Nanobody substitutions at a helical site on a head-tail adaptor protein

A lysine projects from a helix of the head-tail adaptor protein, offering a binder both a long hydrocarbon stem and a charged tip. An alanine and an isoleucine lie one turn before it, and acidic residues flank this patch on both sides. This protein was the target for a nanobody of 122 residues. All structures and outcomes described here were computed predictions, and none was measured in the laboratory.

Target sequence, possibly a single domain: MSAQLSEYKQGLYIQANVPNWPDQATFTGTVSIIDKRGATATDTRYTPNWVRPAQSVDEARAILLKYGIDVIEGRAQQGSDVNG

Starting nanobody: QVQLVESGGGSAQPGGSLRLSCAVSGSIFFIFSMGWFRQAPGKQRELVARIINEGGTTNYADSVKGRFTISRDNGWNTVYLQSNSLKPEDSAVYYCNVRLLGSGDYAFENYWGQGTQVTVSS

A model of the two together, with the target as the first chain:
Amino acid sequence: MSAQLSEYKQGLYIQANVPNWPDQATFTGTVSIIDKRGATATDTRYTPNWVRPAQSVDEARAILLKYGIDVIEGRAQQGSDVNG
Amino acid sequence: QVQLVESGGGSAQPGGSLRLSCAVSGSIFFIFSMGWFRQAPGKQRELVARIINEGGTTNYADSVKGRFTISRDNGWNTVYLQSNSLKPEDSAVYYCNVRLLGSGDYAFENYWGQGTQVTVSS
């Protein structure tokens, strides 16, 4: 499954979303931060600015997971640059 | 700063086995993959085996499939190569490789060990 849900902290999850079309040579994507700590769960999608796309699905996922962590920790935001 | 410490190289007879180890330490932020490459005299360095940190997917060179097994110690940042049914063609310097995401810029960085010689008698 190209979209993997990972618990980062209790009730906070990160899901990397990497489209994987046939004959695709480079890979980008988005990350969802799913927050189940409150009464109503939220799902916030972040789209980084891919200055350079990744060379594989696995690399794109790794970048997006780190990006999601950085968003949670206040080190990145919507539209921050990534260099796959 | 990342440090790789290789061990387990040496001499073997055809059909023998060796277990290579690589311990990774230092300023490690986000490991993408760990693996082994080798280089015989007059040849290009080639992938032998790799394990992707997330999900544990492994890749092997065709020449070693079924004979070599890559594994890792999840708690200790150590990667192993169990090298069975050794052939003279396996003689080479074996290099540990780690790829990680840099702390500041989402760029992949490669780190290499100093190499360990594997010699399989003919």
């Amino acid at each position: 499954m190209s979209a993997q849900l990972s618990e980062y902290k209790q009730g906070l999850y990160i899901q990397a979303n990497v489209p994987n079309w046939p004959d695709q040579a480079t890979f980008t994507g988005t990350v969802s931060i799913i927050d189940k700590r409150g009464a109503t769960a939220t799902d916030t999608r972040y789209t980084p600015n891919w200055v350079r796309p990744a060379q594989s699905v696995d690399e794109a996922r790794a970048i997006l997971l780190k990006y999601g962590i950085d968003v949670i920790e206040g080190r990145a935001q919507q539209g921050s640059d990534v260099n796959g | 700063q990342v440090q790789l410490v290789e061990s387990g190289g040496g001499s073997a007879q055809p059909g023998g086995s060796l277990r290579l180890s690589c311990a990774v330490s230092g300023s490690i932020f986000f490991i993408f993959s760990m693996g082994w490459f080798r280089q015989a005299p007059g040849k290009q360095r080639e992938l032998v085996a790799r394990i992707i940190n997330e999900g544990g997917t492994t890749n092997y060179a065709d020449s070693v499939k079924g004979r070599f097994t890559i594994s890792r110690d999840n708690g200790w940042n150590t990667v192993y190569l169990q090298s069975n049914s050794l052939k003279p063609e396996d003689s080479a310097v074996y290099y540990c490789n780690v790829r990680l995401l840099g702390s500041g810029d989402y760029a992949f960085e490669n780190y290499w060990g100093q190499g360990t010689q594997v010699t399989v008698s003919s």

Residues are numbered sequentially along each chain, without an antibody numbering scheme. Every substitution was in the nanobody, and each mutant was made from and compared with the working design, the best obtained up to that point.

In the starting model, the nanobody's CDR1 laid Phe30 against target Ala62 and Lys66, and Phe32 against Asp58, Glu59 and Ala62. Ile52 of CDR2 rested on Asp58. From CDR3, Arg99 formed a salt bridge with Glu59, Leu101 and Phe108 covered the region around Ile63, and Ser103 made a backbone hydrogen bond to Lys66. Tyr106, also in CDR3, lay against Ile63, Lys66, Tyr67 and Val82 and hydrogen-bonded to Asp70.

The first mutant combined Phe32→Leu, Ser103→Asp and Gly104→Asp, and computed binding went down sharply. No reliable pose emerged. Leucine offered less surface than the ring that had covered target Asp58, Glu59 and Ala62, and the aspartates brought negative charge toward a partly acidic site. Either could have contributed.

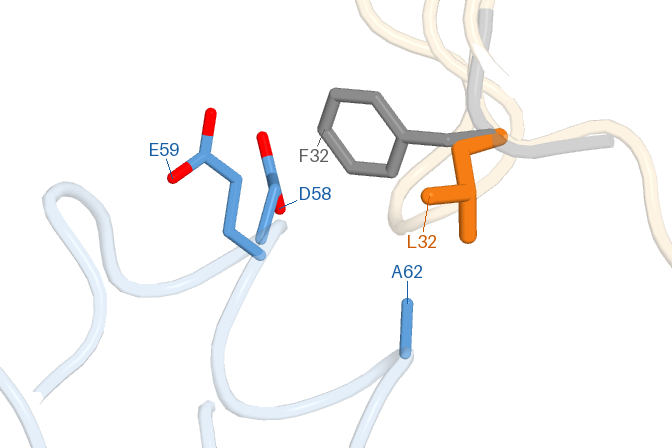
Phe32→Leu laid onto the earlier pose near Asp58, Glu59 and Ala62, with the old side chain gray, the new one orange and target residues blue. The close-ups each come from a single predicted structure, whose polar contacts are dashed; the discussion ignores those that don't recur across predictions.

With Phe32→Ile, Asp105→Thr and Phe108→Ile, computed binding again went far down, and the nanobody could not be placed with confidence. Asp105 had only grazed target Asn83, but both phenylalanines had lain on the helix, Phe108 against Glu59 and Ile63. Branched isoleucines may have been poor replacements for flat rings.

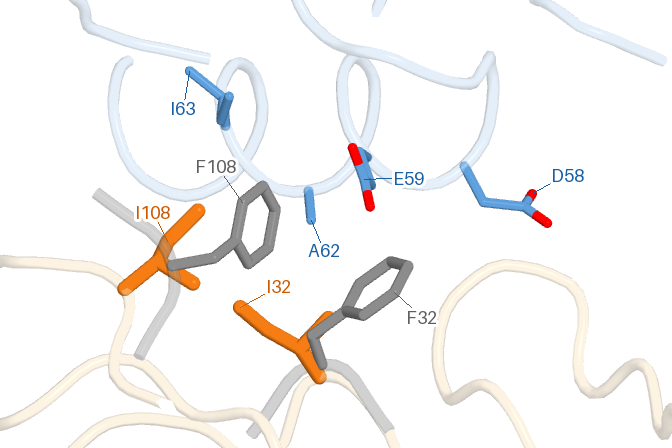
Phe108→Ile and Phe32→Ile on the earlier pose, beside target Asp58, Glu59, Ala62 and Ile63.

Computed binding went down for Phe32→Leu, Leu100→Gly and Ser103→Asp. The pose shifted, leaving Leu32 just brushing target Leu65 and Asp103 without a steady partner; position 100 had none before or after. Nanobody Phe30 moved from Lys66 to Ser6 and Tyr8, while Arg99 lost its salt bridge and Leu101 left Ile63. The new contacts apparently did not compensate for those on the helix.

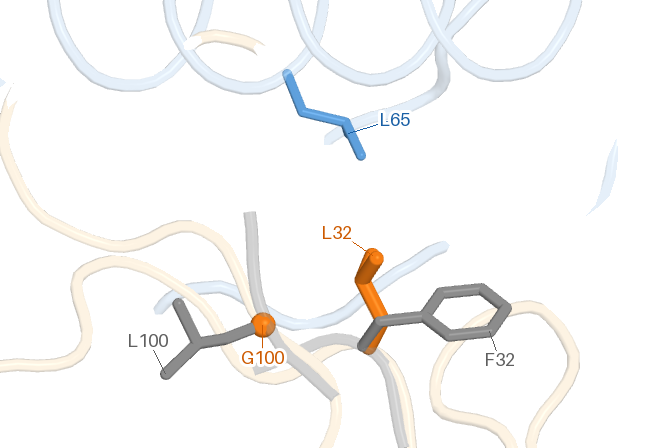
Phe32→Leu and Leu100→Gly with target Leu65, the old binder laid onto the new pose.

Ser33→Ala, Ile52→Leu and Ala107→Pro sent computed binding steeply down, with no dependable pose. Of the original residues, only Ile52 had pressed against the target, at Asp58, while Ala107 skimmed Asn83. Proline may have constrained CDR3 unfavorably, but the contacts identified no cause.

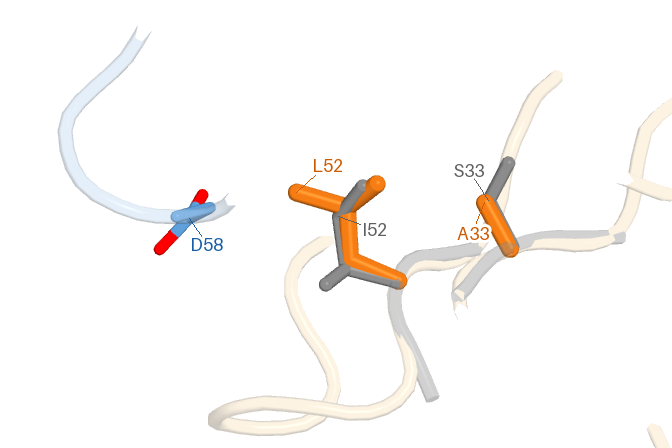
Ile52→Leu and Ser33→Ala on the earlier pose, with target Asp58.

Phe32→Arg was then made alone, and computed binding went down by a large margin. Although arginine might seem suited to target Asp58 and Glu59, no convincing complex formed. The ring had also covered Ala62, which suggested that its packing was worth more in this pose than a complementary charge.

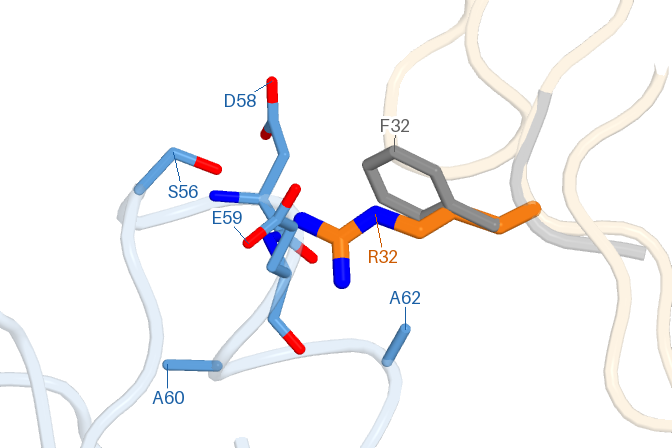
Phe32→Arg on the earlier pose, near target Asp58, Glu59 and Ala62.

For Phe29→Val, Phe32→His and Glu54→Leu, computed binding went down heavily and the pose became uncertain. Phe29 had lacked a steady contact, and Glu54 had only skimmed target Gln4, Ser6, Arg61 and Leu65. The smaller, more polar ring at position 32 was a plausible cause, though it was not tested separately.

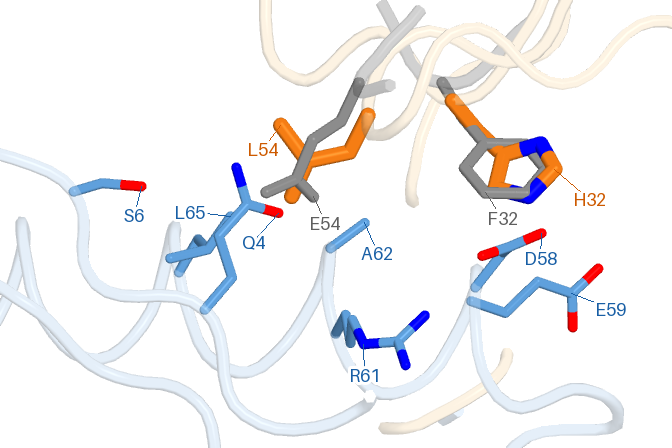
Glu54→Leu and Phe32→His on the earlier pose, with target residues including Asp58, Glu59, Arg61 and Leu65.

Phe30→Ile, Phe32→Gly and Glu54→Met left computed binding about level. The nanobody adopted a different pose, in which Gly32 had no steady contact, Ile30 met target Pro48, Trp50, Ile63 and Tyr67, and Met54 met Tyr46 and Val71. This alternative hydrophobic footing may have offset the missing ring, but the starting sequence remained the working design.

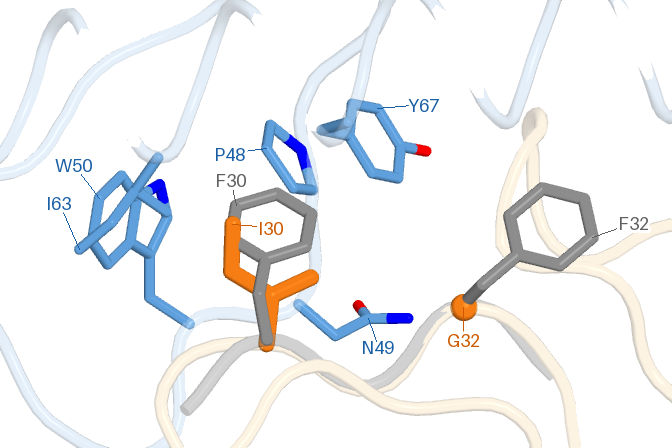
Phe30→Ile and Phe32→Gly with target Pro48, Trp50, Ile63 and Tyr67, the old binder laid onto the new pose.

When Phe30→Ile was combined with Asn53→Arg and Gly104→Asp, computed binding went up. Ile30 gave up the contacts with target Ala62 and Lys66, Arg53 found no steady partner, and Asp104 only grazed Lys66. The pose shifted, however, so that nanobody Asp105 gained a backbone hydrogen bond to Lys66, Tyr106 settled against Asp70 and Phe108 reached Ala62. Meanwhile Phe32 left Asp58 and Ala62, and Leu101 left Ala62. The benefit probably came from reseating CDR3 and could not be assigned to one substitution. All three were carried into the new working design.

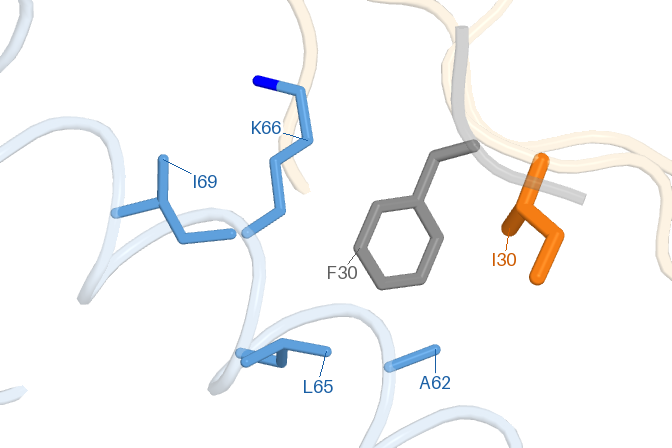
Phe30→Ile with target Ala62, Leu65, Lys66 and Ile69.

On this background, Asp104→Trp drove computed binding far down. The aspartate had made only a glancing contact with target Lys66, yet without it no reliable pose remained. A bulky indole may have disturbed the loop, or an attraction to the lysine may have been lost.

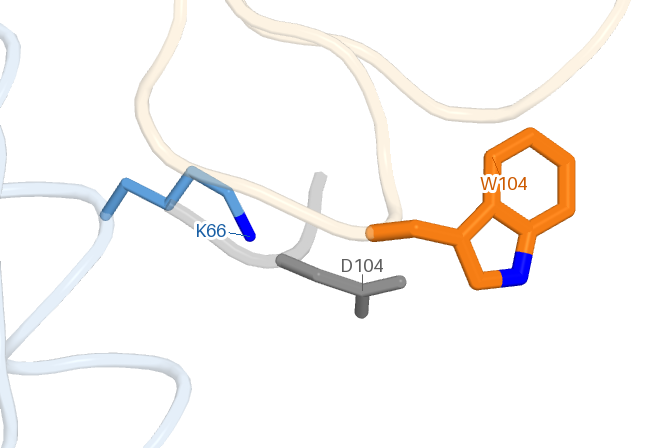
Asp104→Trp beside target Lys66.

The mutant carrying Phe32→Leu, Leu100→Gly and Gly102→Leu also went down markedly in computed binding and could not be positioned confidently. Phe32 had rested on target Glu59, whereas Leu100 had no steady contact and Gly102 merely brushed Lys66. Loss of the ring and altered CDR3 flexibility were both possible explanations.

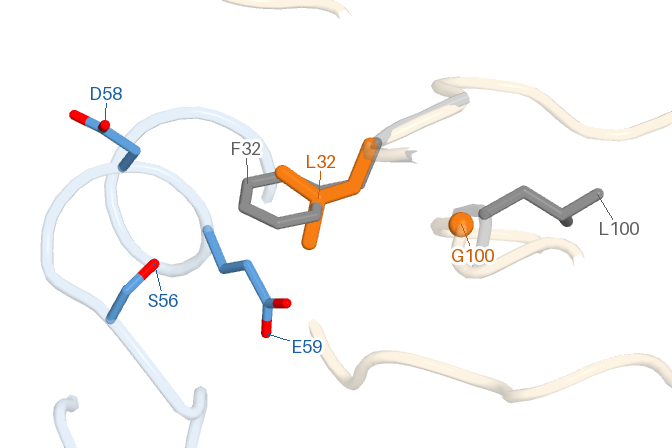
Phe32→Leu and Leu100→Gly on the earlier pose, with target Ser56, Asp58 and Glu59.

Phe29→Arg, Glu54→Lys and Phe108→Asn brought computed binding sharply down, leaving no trustworthy pose. Lysine could in principle have relieved the like-charge approach of nanobody Glu54 to target Asp58. However, the mutant also removed the Phe29 ring from Lys66 and Ile69 and the Phe108 ring from Glu59, Ala62 and Ile63, which may have outweighed any such relief.

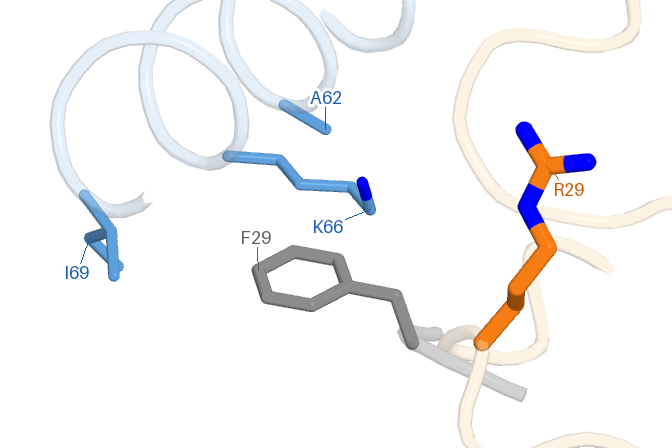
Phe29→Arg on the earlier pose, near target Ala62, Lys66 and Ile69.

Introduced alone, Gly102→Leu made computed binding go up. Leucine, like glycine, only grazed target Lys66, so direct contacts did not explain the gain. Replacing a flexible glycine may have steadied CDR3. The substitution joined the working design, and its success suggested that the earlier triple mutant containing it had suffered from the accompanying changes.

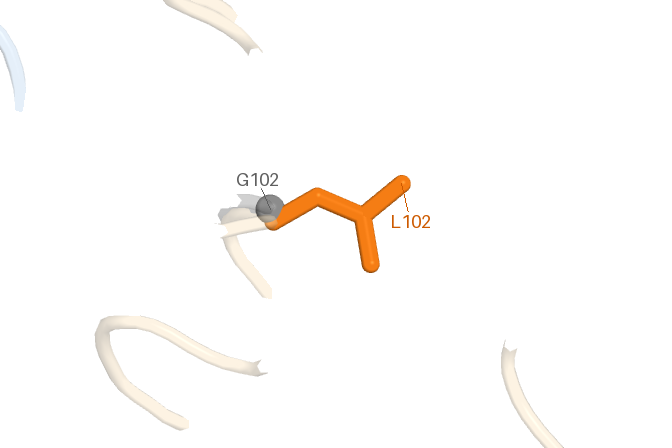
Gly102→Leu, with no target residue close enough to be drawn.

Computed binding went down steeply with Glu54→Asp, Ser103→Val and Ala107→Ile. The shorter Asp54 lost the contact with target Asp58, Val103 leaned on Lys66 without the former backbone hydrogen bond, and Ile107 stayed against Arg52. Nanobody Phe108 gained a backbone hydrogen bond to Arg52, but Asp105 lost its salt bridge to that residue, Phe29 left Lys66 and Leu101 left Ile63. The branched side chains may have distorted CDR3.

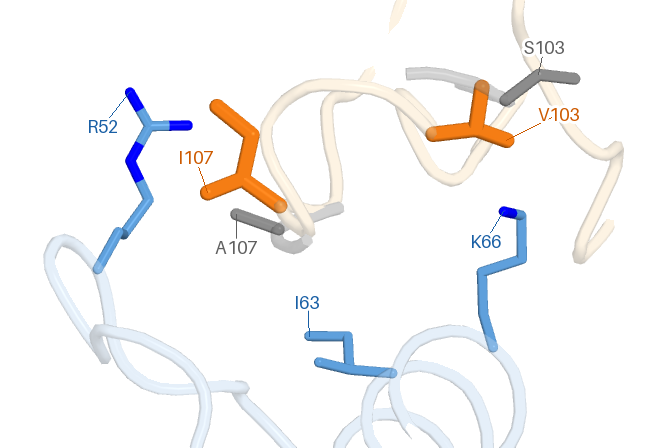
Ala107→Ile and Ser103→Val with target Arg52, Ile63 and Lys66.

Phe32→Leu, Ser103→Asp and Asn110→Asp took computed binding far down, and no secure pose was found. Asn110 had made no steady contact, but Phe32 had covered target Asp58 and Glu59, and Ser103 had hydrogen-bonded to Lys66. The changes at 32 and 103 had again appeared together, so their effects could not be separated.

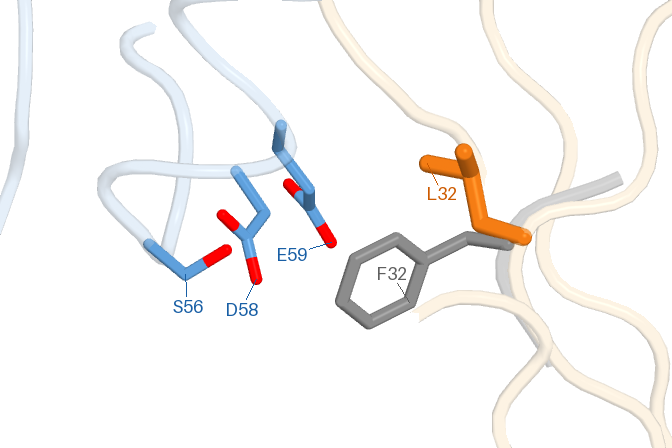
Phe32→Leu on the earlier pose, beside target Ser56, Asp58 and Glu59.

After the single substitution Phe108→Gln, computed binding went down greatly. The ring had lain across target Glu59, Ala62 and Ile63, whereas glutamine made only faint contacts with Pro53, Ala54, Gln55, Glu59 and Ile63. Nanobody Phe32 reached Ala62, but Asp105 and Ala107 both lost hold of Arg52. Phe108 therefore seemed both to cover the nonpolar patch and to position its own loop.

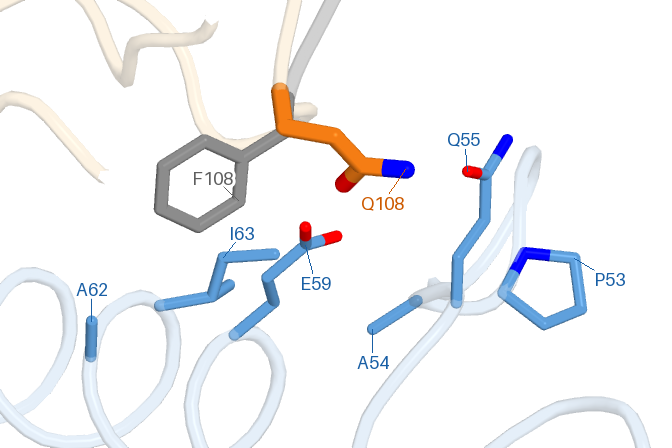
Phe108→Gln among target Pro53, Ala54, Gln55, Glu59, Ala62 and Ile63.

Phe32→Val, also made alone, sent computed binding a long way down and left the pose unresolved. Valine preserved hydrophobicity but presumably lacked the reach and breadth to lie across target Asp58 and Glu59 as the ring had done.

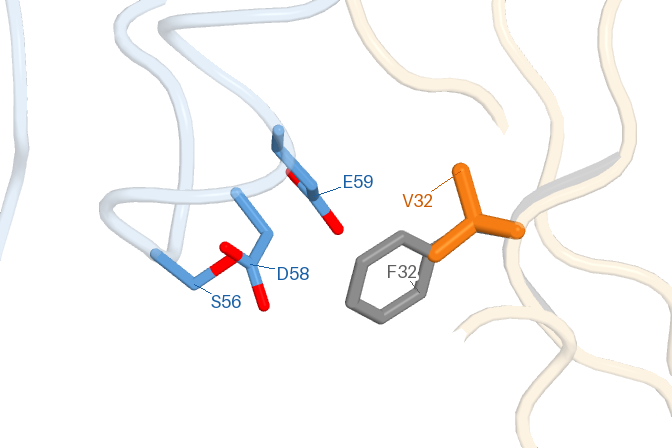
Phe32→Val on the earlier pose, with target Ser56, Asp58 and Glu59.

With Phe29→Trp, Phe32→Arg and Asp105→Trp, computed binding went down. Trp29 extended from target Lys66 to Ile69, and Arg32 formed a salt bridge with Glu59 but lost Asp58. Trp105 kept the backbone hydrogen bond to Lys66 and met Val51, at the cost of the salt bridge to Arg52. Nanobody Tyr106 gained Ile63, while Ala107 left Arg52. The added contacts apparently could not make up for losing the Phe32 ring and the hold on Arg52.

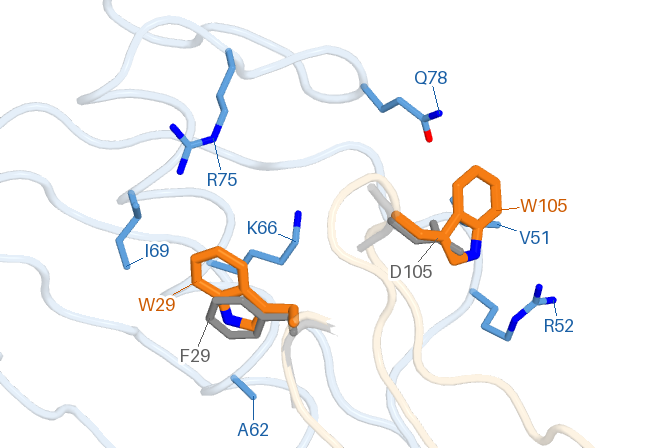
Asp105→Trp and Phe29→Trp with target residues including Val51, Arg52, Lys66 and Ile69.

Phe32→Leu, Arg99→Ser and Leu101→Lys pushed computed binding far down, without a credible pose. Besides the ring at position 32, this mutant removed the arginine that paired with target Glu59. It also put a positive charge where leucine had rested on Ile63 and Lys66, a probable mismatch with both.

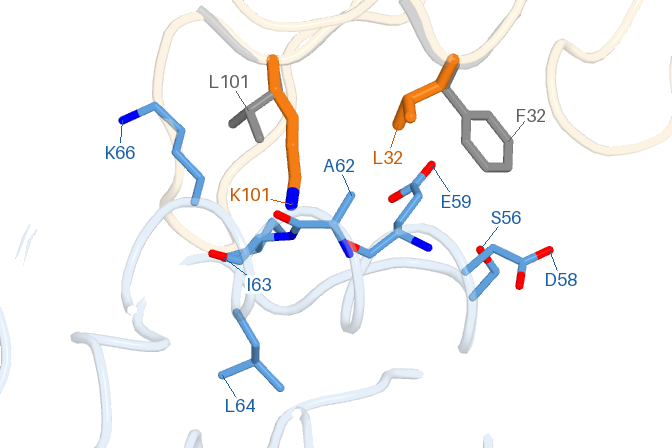
Leu101→Lys and Phe32→Leu on the earlier pose, with target residues including Asp58, Glu59, Ile63 and Lys66.

For Phe29→Asp, Arg99→Lys and Tyr106→Trp, computed binding went down severely, and the complex could not be modelled confidently. Aspartate removed the ring resting on target Lys66, and lysine retained the charge of Arg99 but not its geometry toward Glu59. Tryptophan lacked the hydroxyl suited to bonding with Asp70, and may have fitted poorly among Lys66, Tyr67 and Gln78. The individual contributions remained unknown.

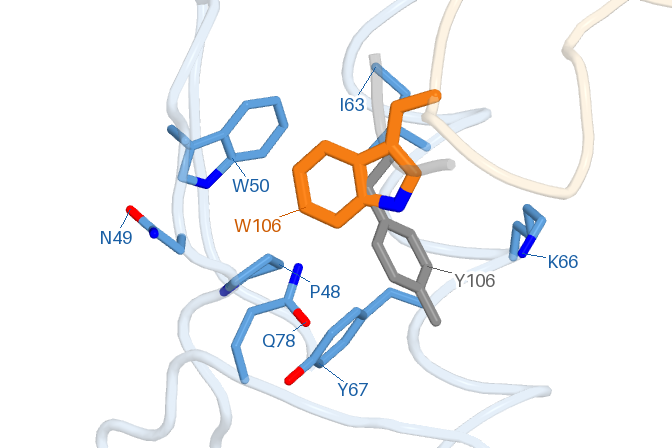
Tyr106→Trp on the earlier pose, near target residues including Ile63, Lys66, Tyr67 and Gln78.

The best design overall carried Phe30→Ile, Asn53→Arg, Gly102→Leu and Gly104→Asp. Its computed binding was far above that of the starting nanobody, although the interface was predicted with only moderate confidence.

Final nanobody: QVQLVESGGGSAQPGGSLRLSCAVSGSIFIIFSMGWFRQAPGKQRELVARIIREGGTTNYADSVKGRFTISRDNGWNTVYLQSNSLKPEDSAVYYCNVRLLLSDDYAFENYWGQGTQVTVSS

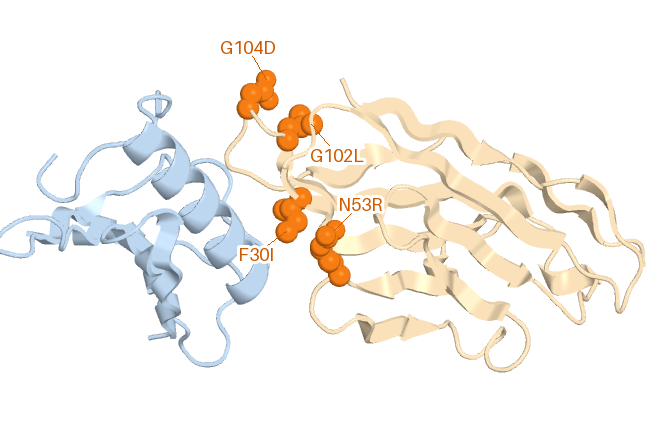
The whole final complex, with the target pale blue, the nanobody pale orange and the side chains that differ from the start as orange spheres.

Taken together, the predictions favored broad nonpolar side chains along the target helix, bordered by matched polar groups. The firmest evidence was for nanobody Phe32 over Asp58 and Glu59, and Phe108 over Glu59, Ala62 and Ile63. Leu101 covered Ile63 and Lys66, and Phe29 also rested on Lys66, which made backbone hydrogen bonds with Ser103 and Asp105. On evidence from the models and combined substitutions, the site further favored an arginine at 99 for Glu59, a tyrosine at 106 for Tyr67 and Asp70, and acidic residues at 105 and 109 for target Arg52.

The predictions argued against smaller or charged residues at 32 in this pose, polar residues at 108, tryptophan at 104, and changes that released Arg52. They favored keeping the main contact residues intact and adjusting nearby positions, as with leucine at 102, where a side chain that hardly met the target still raised computed binding.